The target is the ancillary SecYEG translocon subunit from Pseudomonadota.

Target sequence: MAHYDLEEQEQIDTLKTWWKMYGNLVTGVVVAASIGVIGWQGWNWHQRSQSAQAAAIYGVLEQAVATSDAQKVKAAAGELAEKFGRTNYASLGALVAAKQSFEAGDLKTAKAQLAWAAENAKDELKDLARLRLAAVQLDEKAYDEALKQLDAAHAPAFDVRFLELKGDVLSAQGKKPEARAAYKGALEKGEGKPGPSRELLQQKLDGLGEAA

Starting binder: GLRRRIRRRLRRRRIRRELSAAVRDVVKQPSDPPDKAVELLKELRKIAEKNGEDLEDVEEFIKLAAPRLAKKSSNSGNKSPAAILRFILVLVL

Here is the predicted structure of the unmutated complex.
């Protein structure tokens, strides 16, 4: 009886010691996991809050475009660029503002928006911004700046448009051999795609080769 | 001739099918509309390159897909696949 009770108590004490050792480990794991979850939830909350704020300003920009309020479009695009410049809201906002400014004849604002997007946009939006910026710079006879944009790396789907515009810039500079090479390069990249766009490109090339 | 017209028609049907699939996949993404628009622009580029089209014809591809997607998406408006495509066409491209 007493001896049996003592053996049971020793086994219970051993179990309590094991539980205390592993209980501290389990508690440490639970605490660490809880801190990790809280940190991740806080990060997700921050990301959602930034996106929601950018979305609200982008909504203002869309409404301003629909009502042709150029000043509000410019203000909303500027706020997106300043506060939410890492978001695609900012990049799209800059391209939209530039398009409206260009259509309104405000080349200074259009160029500023396109320059921002050319530096800050991602992937295809950056290529679009550079192409449009170069077109505005060509209109302003800023040929070296336009070529700077057109010599930048871009997705292969833009090769024809970049080379054609490069030919346009070089032609406007009077650099006929270089313009001819750029147009020929554009024709090579567009190989196998007959159509009005290719015919126009061929006409540009022909215009350089003949004085008639 | 007739063989060239048939090949062009089959190519346009393939492009519409690929574009519709891309729009469907992009719309399902848990992302904001402008992020979806950028992803769809990437898919349009891939489809154009695969089928030998230039990206400057992106408006034609969007116009080929938009009416069919608008009919299937219901009238939720600004969240529909057609609204995303129009977003790219009117505001960016």
């Amino acid at each position: 009886m007493a001896h049996y009770d003592l053996e049971e108590q020793e086994q219970i004490d051993t179990l309590k010691t094991w539980w205390k050792m592993y209980g501290n480990l389990v508690t440490g794991v639970v605490v660490a996991a809880s801190i990790g979850v809280i940190g991740w939830q806080g990060w997700n909350w921050h990301q959602r809050s930034q996106s929601a704020q950018a979305a609200a300003i982008y909504g203002v920009l869309e409404q301003a475009v629909a009502t042709s309020d150029a000043q509000k479009v410019k203000a909303a695009a500027g706020e997106l660029a300043e506060k939410f410049g890492r978001t695609n809201y900012a990049s799209l906002g800059a391209l939209v503002a530039a398009k409206q400014s260009f259509e309104a004849g405000d080349l200074k604002t259009a160029k500023a928006q396109l320059a921002w997007a050319a530096e800050n946009a991602k992937d295809e939006l950056k290529d679009l911004a550079r192409l449009r910026l170069a077109a505005v710079q060509l209109d302003e006879k800023a040929y070296d700046e336009a070529l700077k944009q057109l010599d930048a790396a871009h997705a292969p789907a833009f090769d024809v448009r970049f080379l054609e515009l490069k030919g346009d810039v070089l032609s406007a500079q009077g650099k006929k051999p270089e313009a001819r090479a750029a147009y020929k390069g554009a024709l090579e990249k567009g190989e196998g795609k007959p159509g009005p766009s290719r015919e126009l490109l061929q006409q540009k090339l022909d215009g350089l080769g003949e004085a008639a | 001739g007739l063989r060239r017209r048939i090949r062009r028609r089959l190519r346009r049907r393939r492009i519409r099918r690929e574009l519709s699939a891309a729009v469907r996949d992009v719309v399902k993404q848990p992302s904001d509309p402008p992020d979806k628009a950028v992803e769809l622009l990437k898919e349009l580029r891939k489809i154009a390159e695969k089928n030998g089209e230039d990206l400057e014809d992106v408006e034609e591809f969007i116009k080929l897909a938009a009416p069919r997607l608008a009919k299937k998406s219901s009238n939720s408006g600004n969240k529909s696949p057609a609204a995303i495509l129009r977003f790219i066409l009117v505001l960016v491209l």

All structures and outcomes here are computed predictions, and none has been confirmed by experiment.

## Variant 1

D32P + E53K + L55P ranks far worse than the starting binder, which remains the template. In the template, binder D32 hydrogen-bonds to target S51 and touches Y89, L55 rests against target F158, and E53 grazes target K193. The variant cannot be placed reliably, so its contacts offer no explanation, though a lysine near K193 could be repelled.

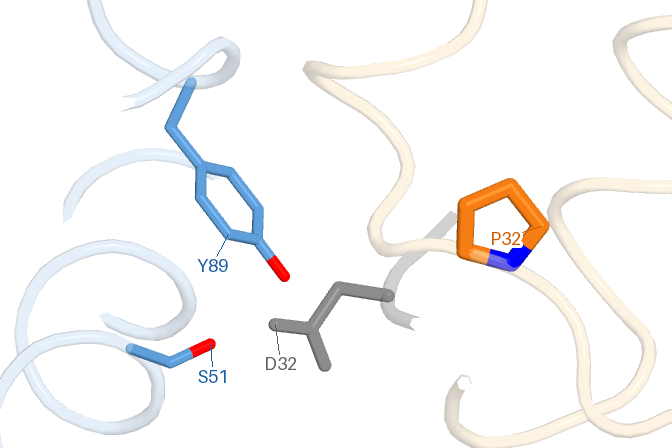
D32P, overlaid on the template's pose, near target S51 and Y89, with the old side chain gray, the new one orange and target residues blue. These views use one predicted model apiece and draw its polar contacts as dashes; a bond that most other predictions lack is treated as absent in the text.

## Variant 2

R16V + A65V + L93V brings a large predicted loss. Binder R16 and A65 have no lasting target contact, and the terminal L93 only brushes target R132. No dependable complex emerges, and the cause is unclear.

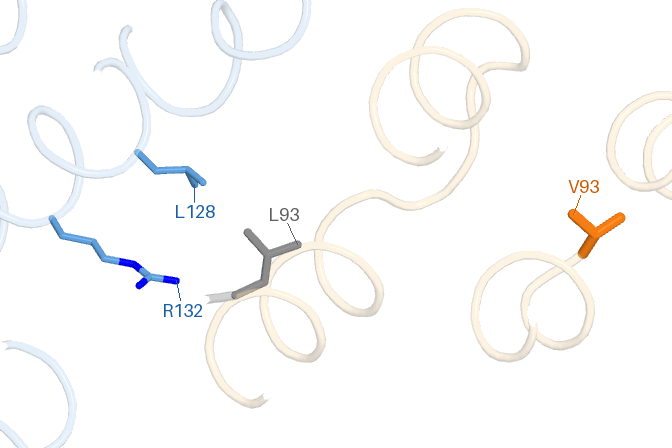
L93V, overlaid on the template's pose, near target L128 and R132.

## Variant 3

P34A + L55P + R86P ranks better and becomes the template. In the binder's second helix, A34 keeps proline's contacts with target N88 and Y89 but gives up L92. Loop residue 55 leaves target F158, which binder R45 now reaches as the pose shifts. Position 86 stays off the interface. No single contact accounts for the gain.

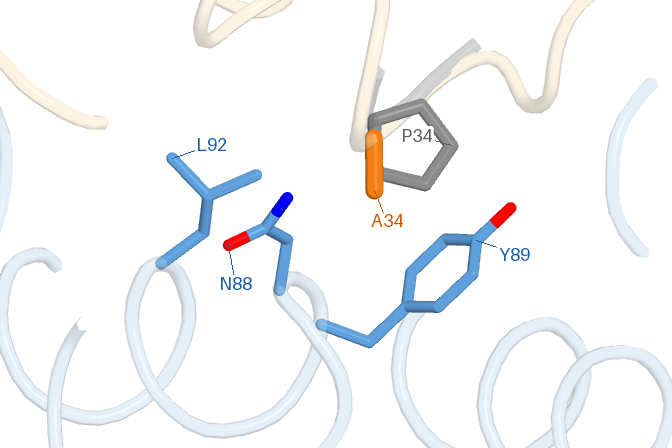
P34A, with the old binder overlaid on the new pose, near target N88, Y89 and L92.

## Variant 4

With R45Q + P55E + E56K + L64F, predicted affinity is lower. Binder Q45 still meets target F158 but lacks arginine's salt bridge to E124. In the loop, E55 gains a salt bridge to target R161 while K56 loses one, and F64 makes no steady contact. A positive charge at 56 probably suits this arginine-bearing surface poorly.

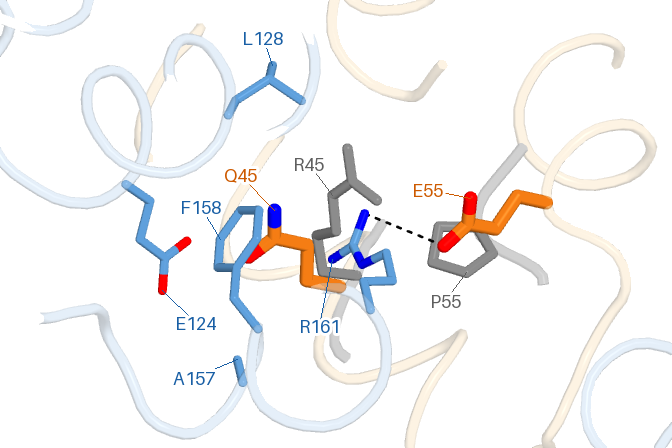
R45Q and P55E with target E124, L128, A157, F158 and R161.

## Variant 5

E59D + R68Y + V90Y is expected to be a weaker binder. Only position 90, in the fourth helix, meets the target, where tyrosine adds contact with V96 and hydrogen bonds to K99, Q100 and E103. However, the pose shifts, and binder L91 and V92 lose target E62 and L92, respectively. New bonds at one position may cost its neighbors their fit.

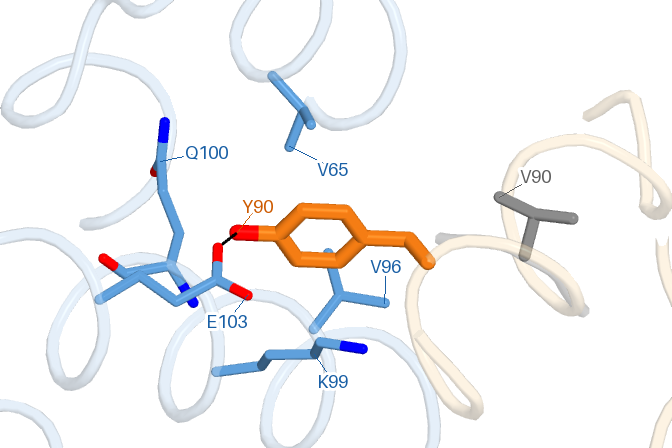
V90Y with target V65, V96, K99, Q100 and E103.

## Variant 6

V26I + R45F + R68M + V92F gives a predicted gain and is carried forward. Binder F45 lies against target E124 and F158, giving up a salt bridge but removing a positive charge near target R161. Binder F92 trades target L92, L95 and a backbone hydrogen bond to R132 for L128. Positions 26 and 68 make no steady contact. Both rings find nonpolar partners, which plausibly helps, though neither is tested alone.

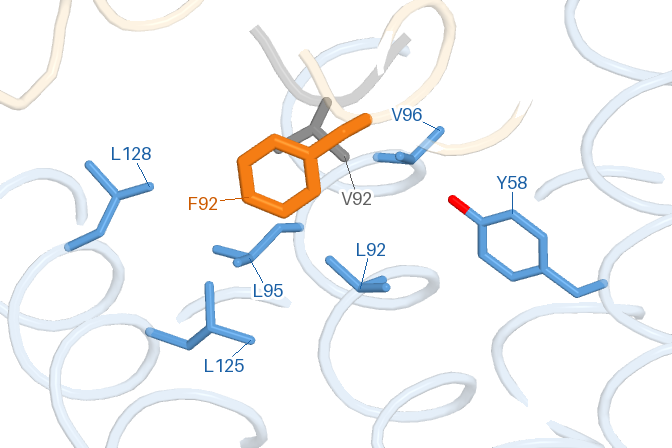
V92F with target Y58, L92, L95, V96, L125 and L128.

## Variant 7

Predicted affinity falls sharply with V38Q + E49I + L91W. In the template, binder V38 sits against target N88 and L92, E49 forms a salt bridge with target K193, and L91 skims target V96. The variant's placement is uncertain. Polarity beside a leucine, the lost charge or tryptophan's bulk could each be responsible.

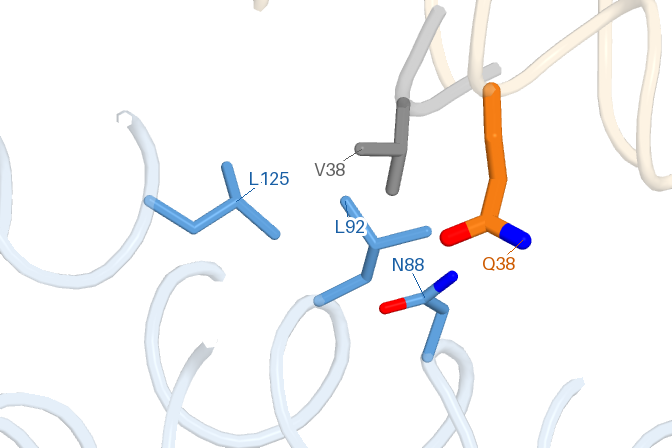
V38Q, overlaid on the template's pose, near target N88, L92 and L125.

## Variant 8

R11Q + F45L + E49M ranks far worse. Binder position 11 stays at the fringe. The smaller L45 retains target F158 but loses E124, while M49 touches target A157 and R161 but cannot form a salt bridge with K193. Extra contacts with target leucines elsewhere do not compensate, suggesting that the ring, the charge or both matter.

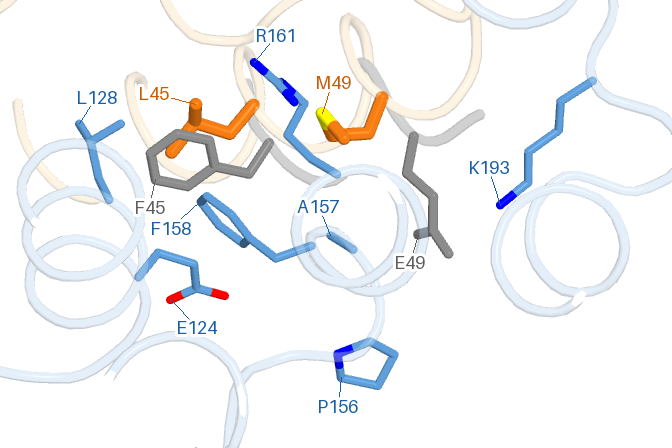
E49M and F45L with target E124, L128, P156, A157, F158, R161 and K193.

## Variant 9

D32Q + E49V + F92L produces a large predicted loss. Binder Q32 preserves the hydrogen bond to target Y89 and adds contact with S51. V49, however, loses target A157 and the K193 salt bridge, and binder L92 falls away from target L128 in a shifted pose. Three nonpolar replacements of E49 have now accompanied large losses, which points to its charge, although each came with other substitutions.

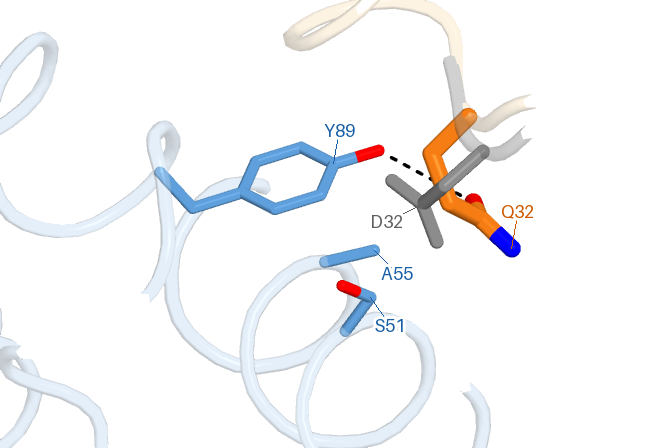
D32Q with target S51, A55 and Y89.

## Variant 10

L41S + N51H + E56Y ranks worse. Binder S41 gives up light contact with target L92 and L125, while position 51 remains peripheral. Y56 still lies against target L131 and R161 but has no charge for the salt bridge. Together with E56K, this suggests that the site prefers an acid.

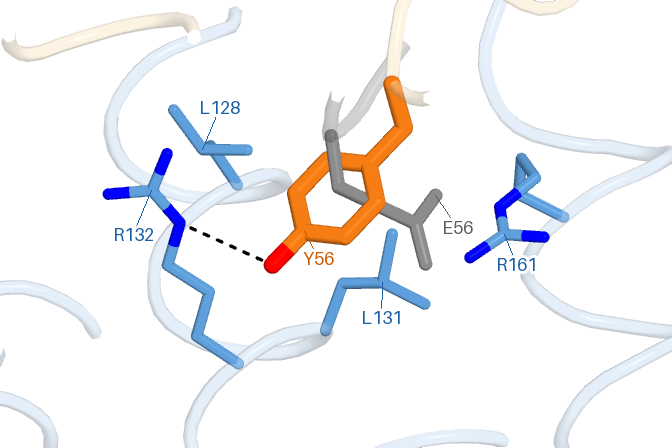
E56Y with target L128, L131, R132 and R161.

## Variant 11

For R11E + D32W + I88A, predicted affinity is lower. Binder W32 spreads across target R48, S51 and A52, abandoning Y89 and its hydrogen bond. E11 and A88 only graze target P194 and E62, respectively. The broader contact brings no net benefit, and the source of the loss is unresolved.

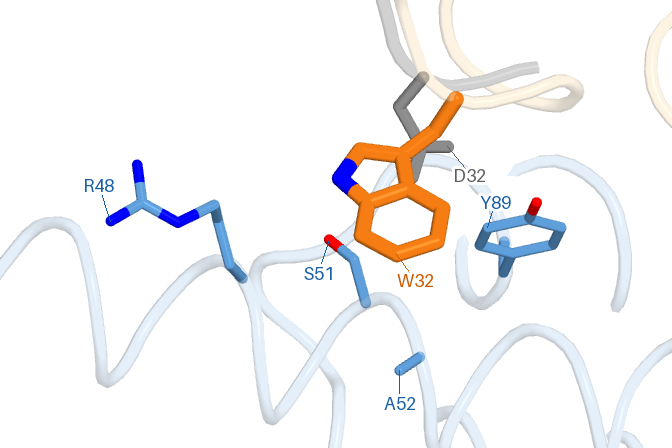
D32W with target R48, S51, A52 and Y89.

## Variant 12

D35Y + L41Y + E53Q is expected to bind more weakly. Binder Y35 loses aspartate's hydrogen bond to target N88, and Q53 loosens contact with target P196. Y41 settles against target L125, but that apparently fails to offset the other changes.

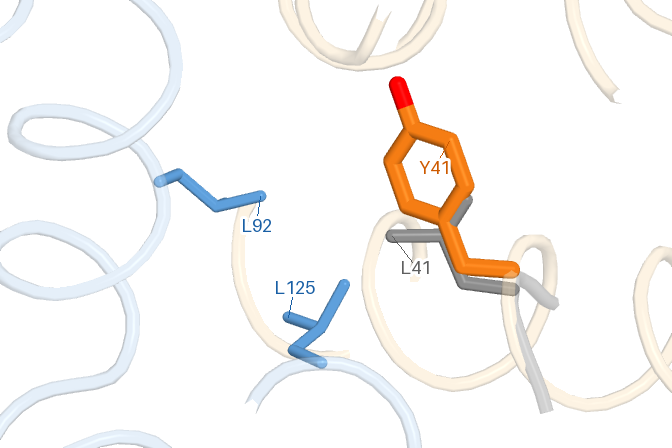
L41Y with target L92 and L125.

## Variant 13

R14E + D32P + F87L ranks better and becomes the template. Binder P32 exchanges target Y89 for S51, L87 in the fourth helix meets target Y58, and E14 has no steady contact. Elsewhere, binder V38 gains target L125, and E56 moves its salt bridge from target R161 to R132. The improvement may come from this wider adjustment. D32P and L55P have now both appeared in gains, casting suspicion on E53K in variant 1, though the templates differ.

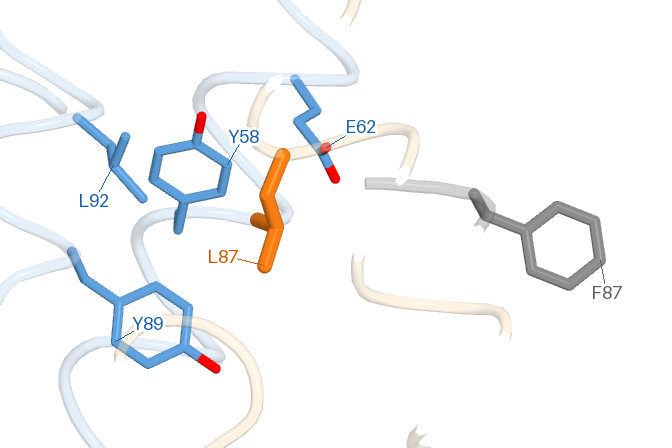
F87L, with the old binder overlaid on the new pose, near target Y58, E62, Y89 and L92.

## Variant 14

A large predicted loss follows V38A + L44V + F45A, all in the binder's second helix. A38 keeps target L125 but loses N88 and L92, A45 keeps F158 but loses E124, and position 44 makes no steady contact. The pose shifts, breaking binder G52's backbone hydrogen bond with target P194. Alanine seems too small to span these patches.

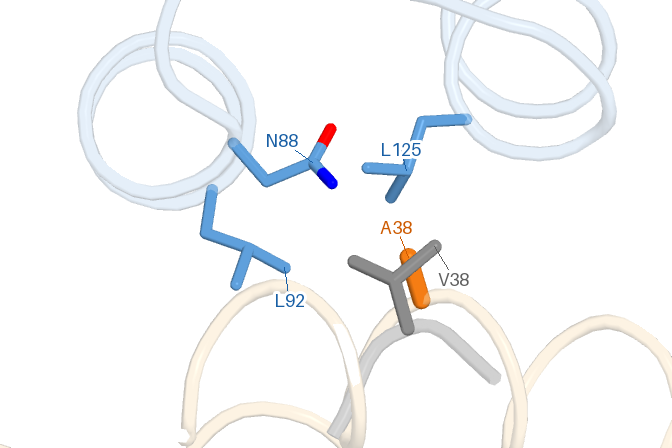
V38A with target N88, L92 and L125.

## Variant 15

P30G + L91I + F92Q ranks far worse. Binder L91 touches target L95 and V96 and hydrogen-bonds to R132 through its backbone, whereas I91 holds none of these as the pose shifts. Polar Q92 leaves target L128, and position 30 remains off the interface. Isoleucine's earlier branching and the missing ring may both spoil the nonpolar fit.

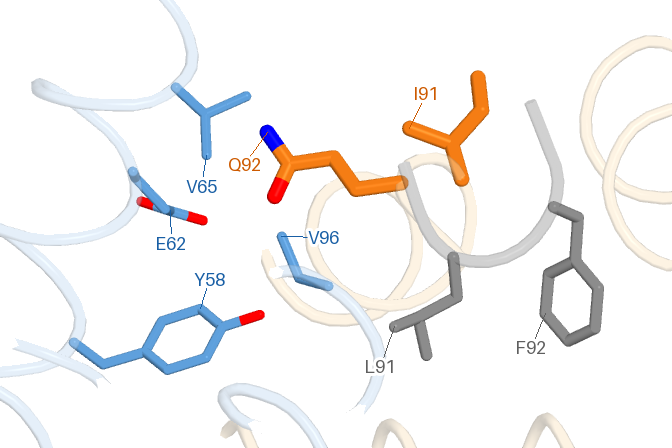
L91I and F92Q, with the old binder overlaid on the new pose, near target Y58, E62, V65 and V96.

## Variant 16

D35S + F45I + P55E + L93M is expected to be a much weaker binder. The substitutions alter binder D35, which hydrogen-bonds to target N88, both F45 and P55, which flank target F158, and the peripheral L93. Without a trustworthy pose the effects cannot be separated, but every variant replacing F45 has ranked far worse.

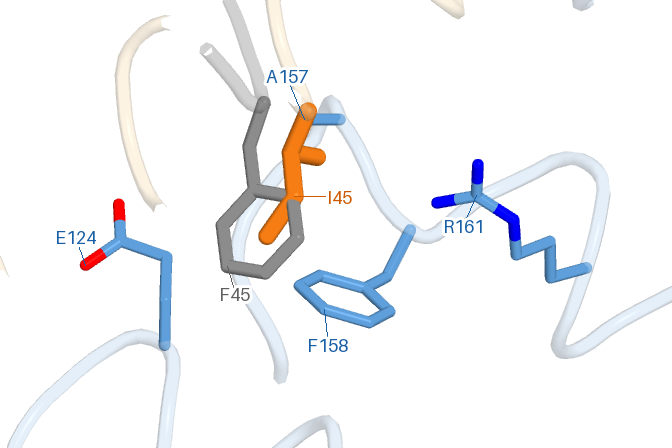
F45I with target E124, A157, F158 and R161.

## What the predictions favor

The best design is variant 13, which ranks far better than the start and has a confidently predicted interface. It carries R14E + V26I + D32P + P34A + R45F + L55P + R68M + R86P + F87L + V92F.

Final binder: GLRRRIRRRLRRREIRRELSAAVRDIVKQPSPPADKAVELLKELFKIAEKNGEDPEDVEEFIKLAAPMLAKKSSNSGNKSPAAILPLILVLFL

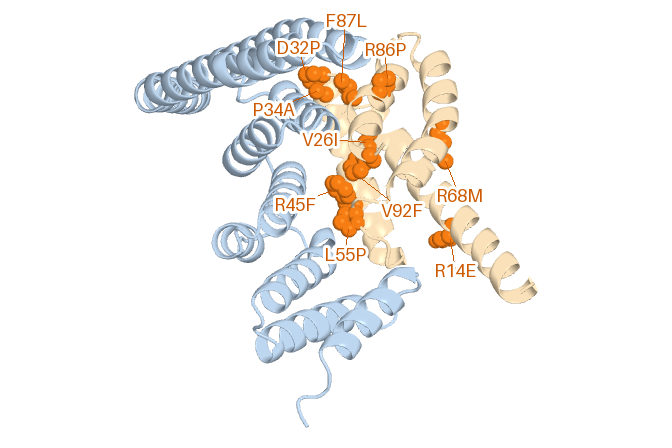
The final complex, with the target pale blue, the binder pale orange and side chains that differ from the start as orange spheres.

Because substitutions always came in groups, each preference is an inference. The predictions favor well-fitted nonpolar side chains on the binder: V38 against target L92 and L125, F45 against F158, L87 against Y58, L91 against L95 and V96, and F92 against L128. Compact P32 and A34 sit by target S51, N88 and Y89, while P55 adjoins F158.

Around these, they favor complementary polar groups. Binder D35 hydrogen-bonds to target N88, and K42 pairs with target D123. The binder's acids E49, D54 and E56 meet target K193, R161 and R132, respectively.

The changes to avoid are removing the acids at binder positions 35, 49, 53 or 56, shrinking V38 or making it polar, replacing either phenylalanine, and reshaping L91. Large aromatics at 32, 41 or 90 add contacts, but the variants carrying them all rank worse.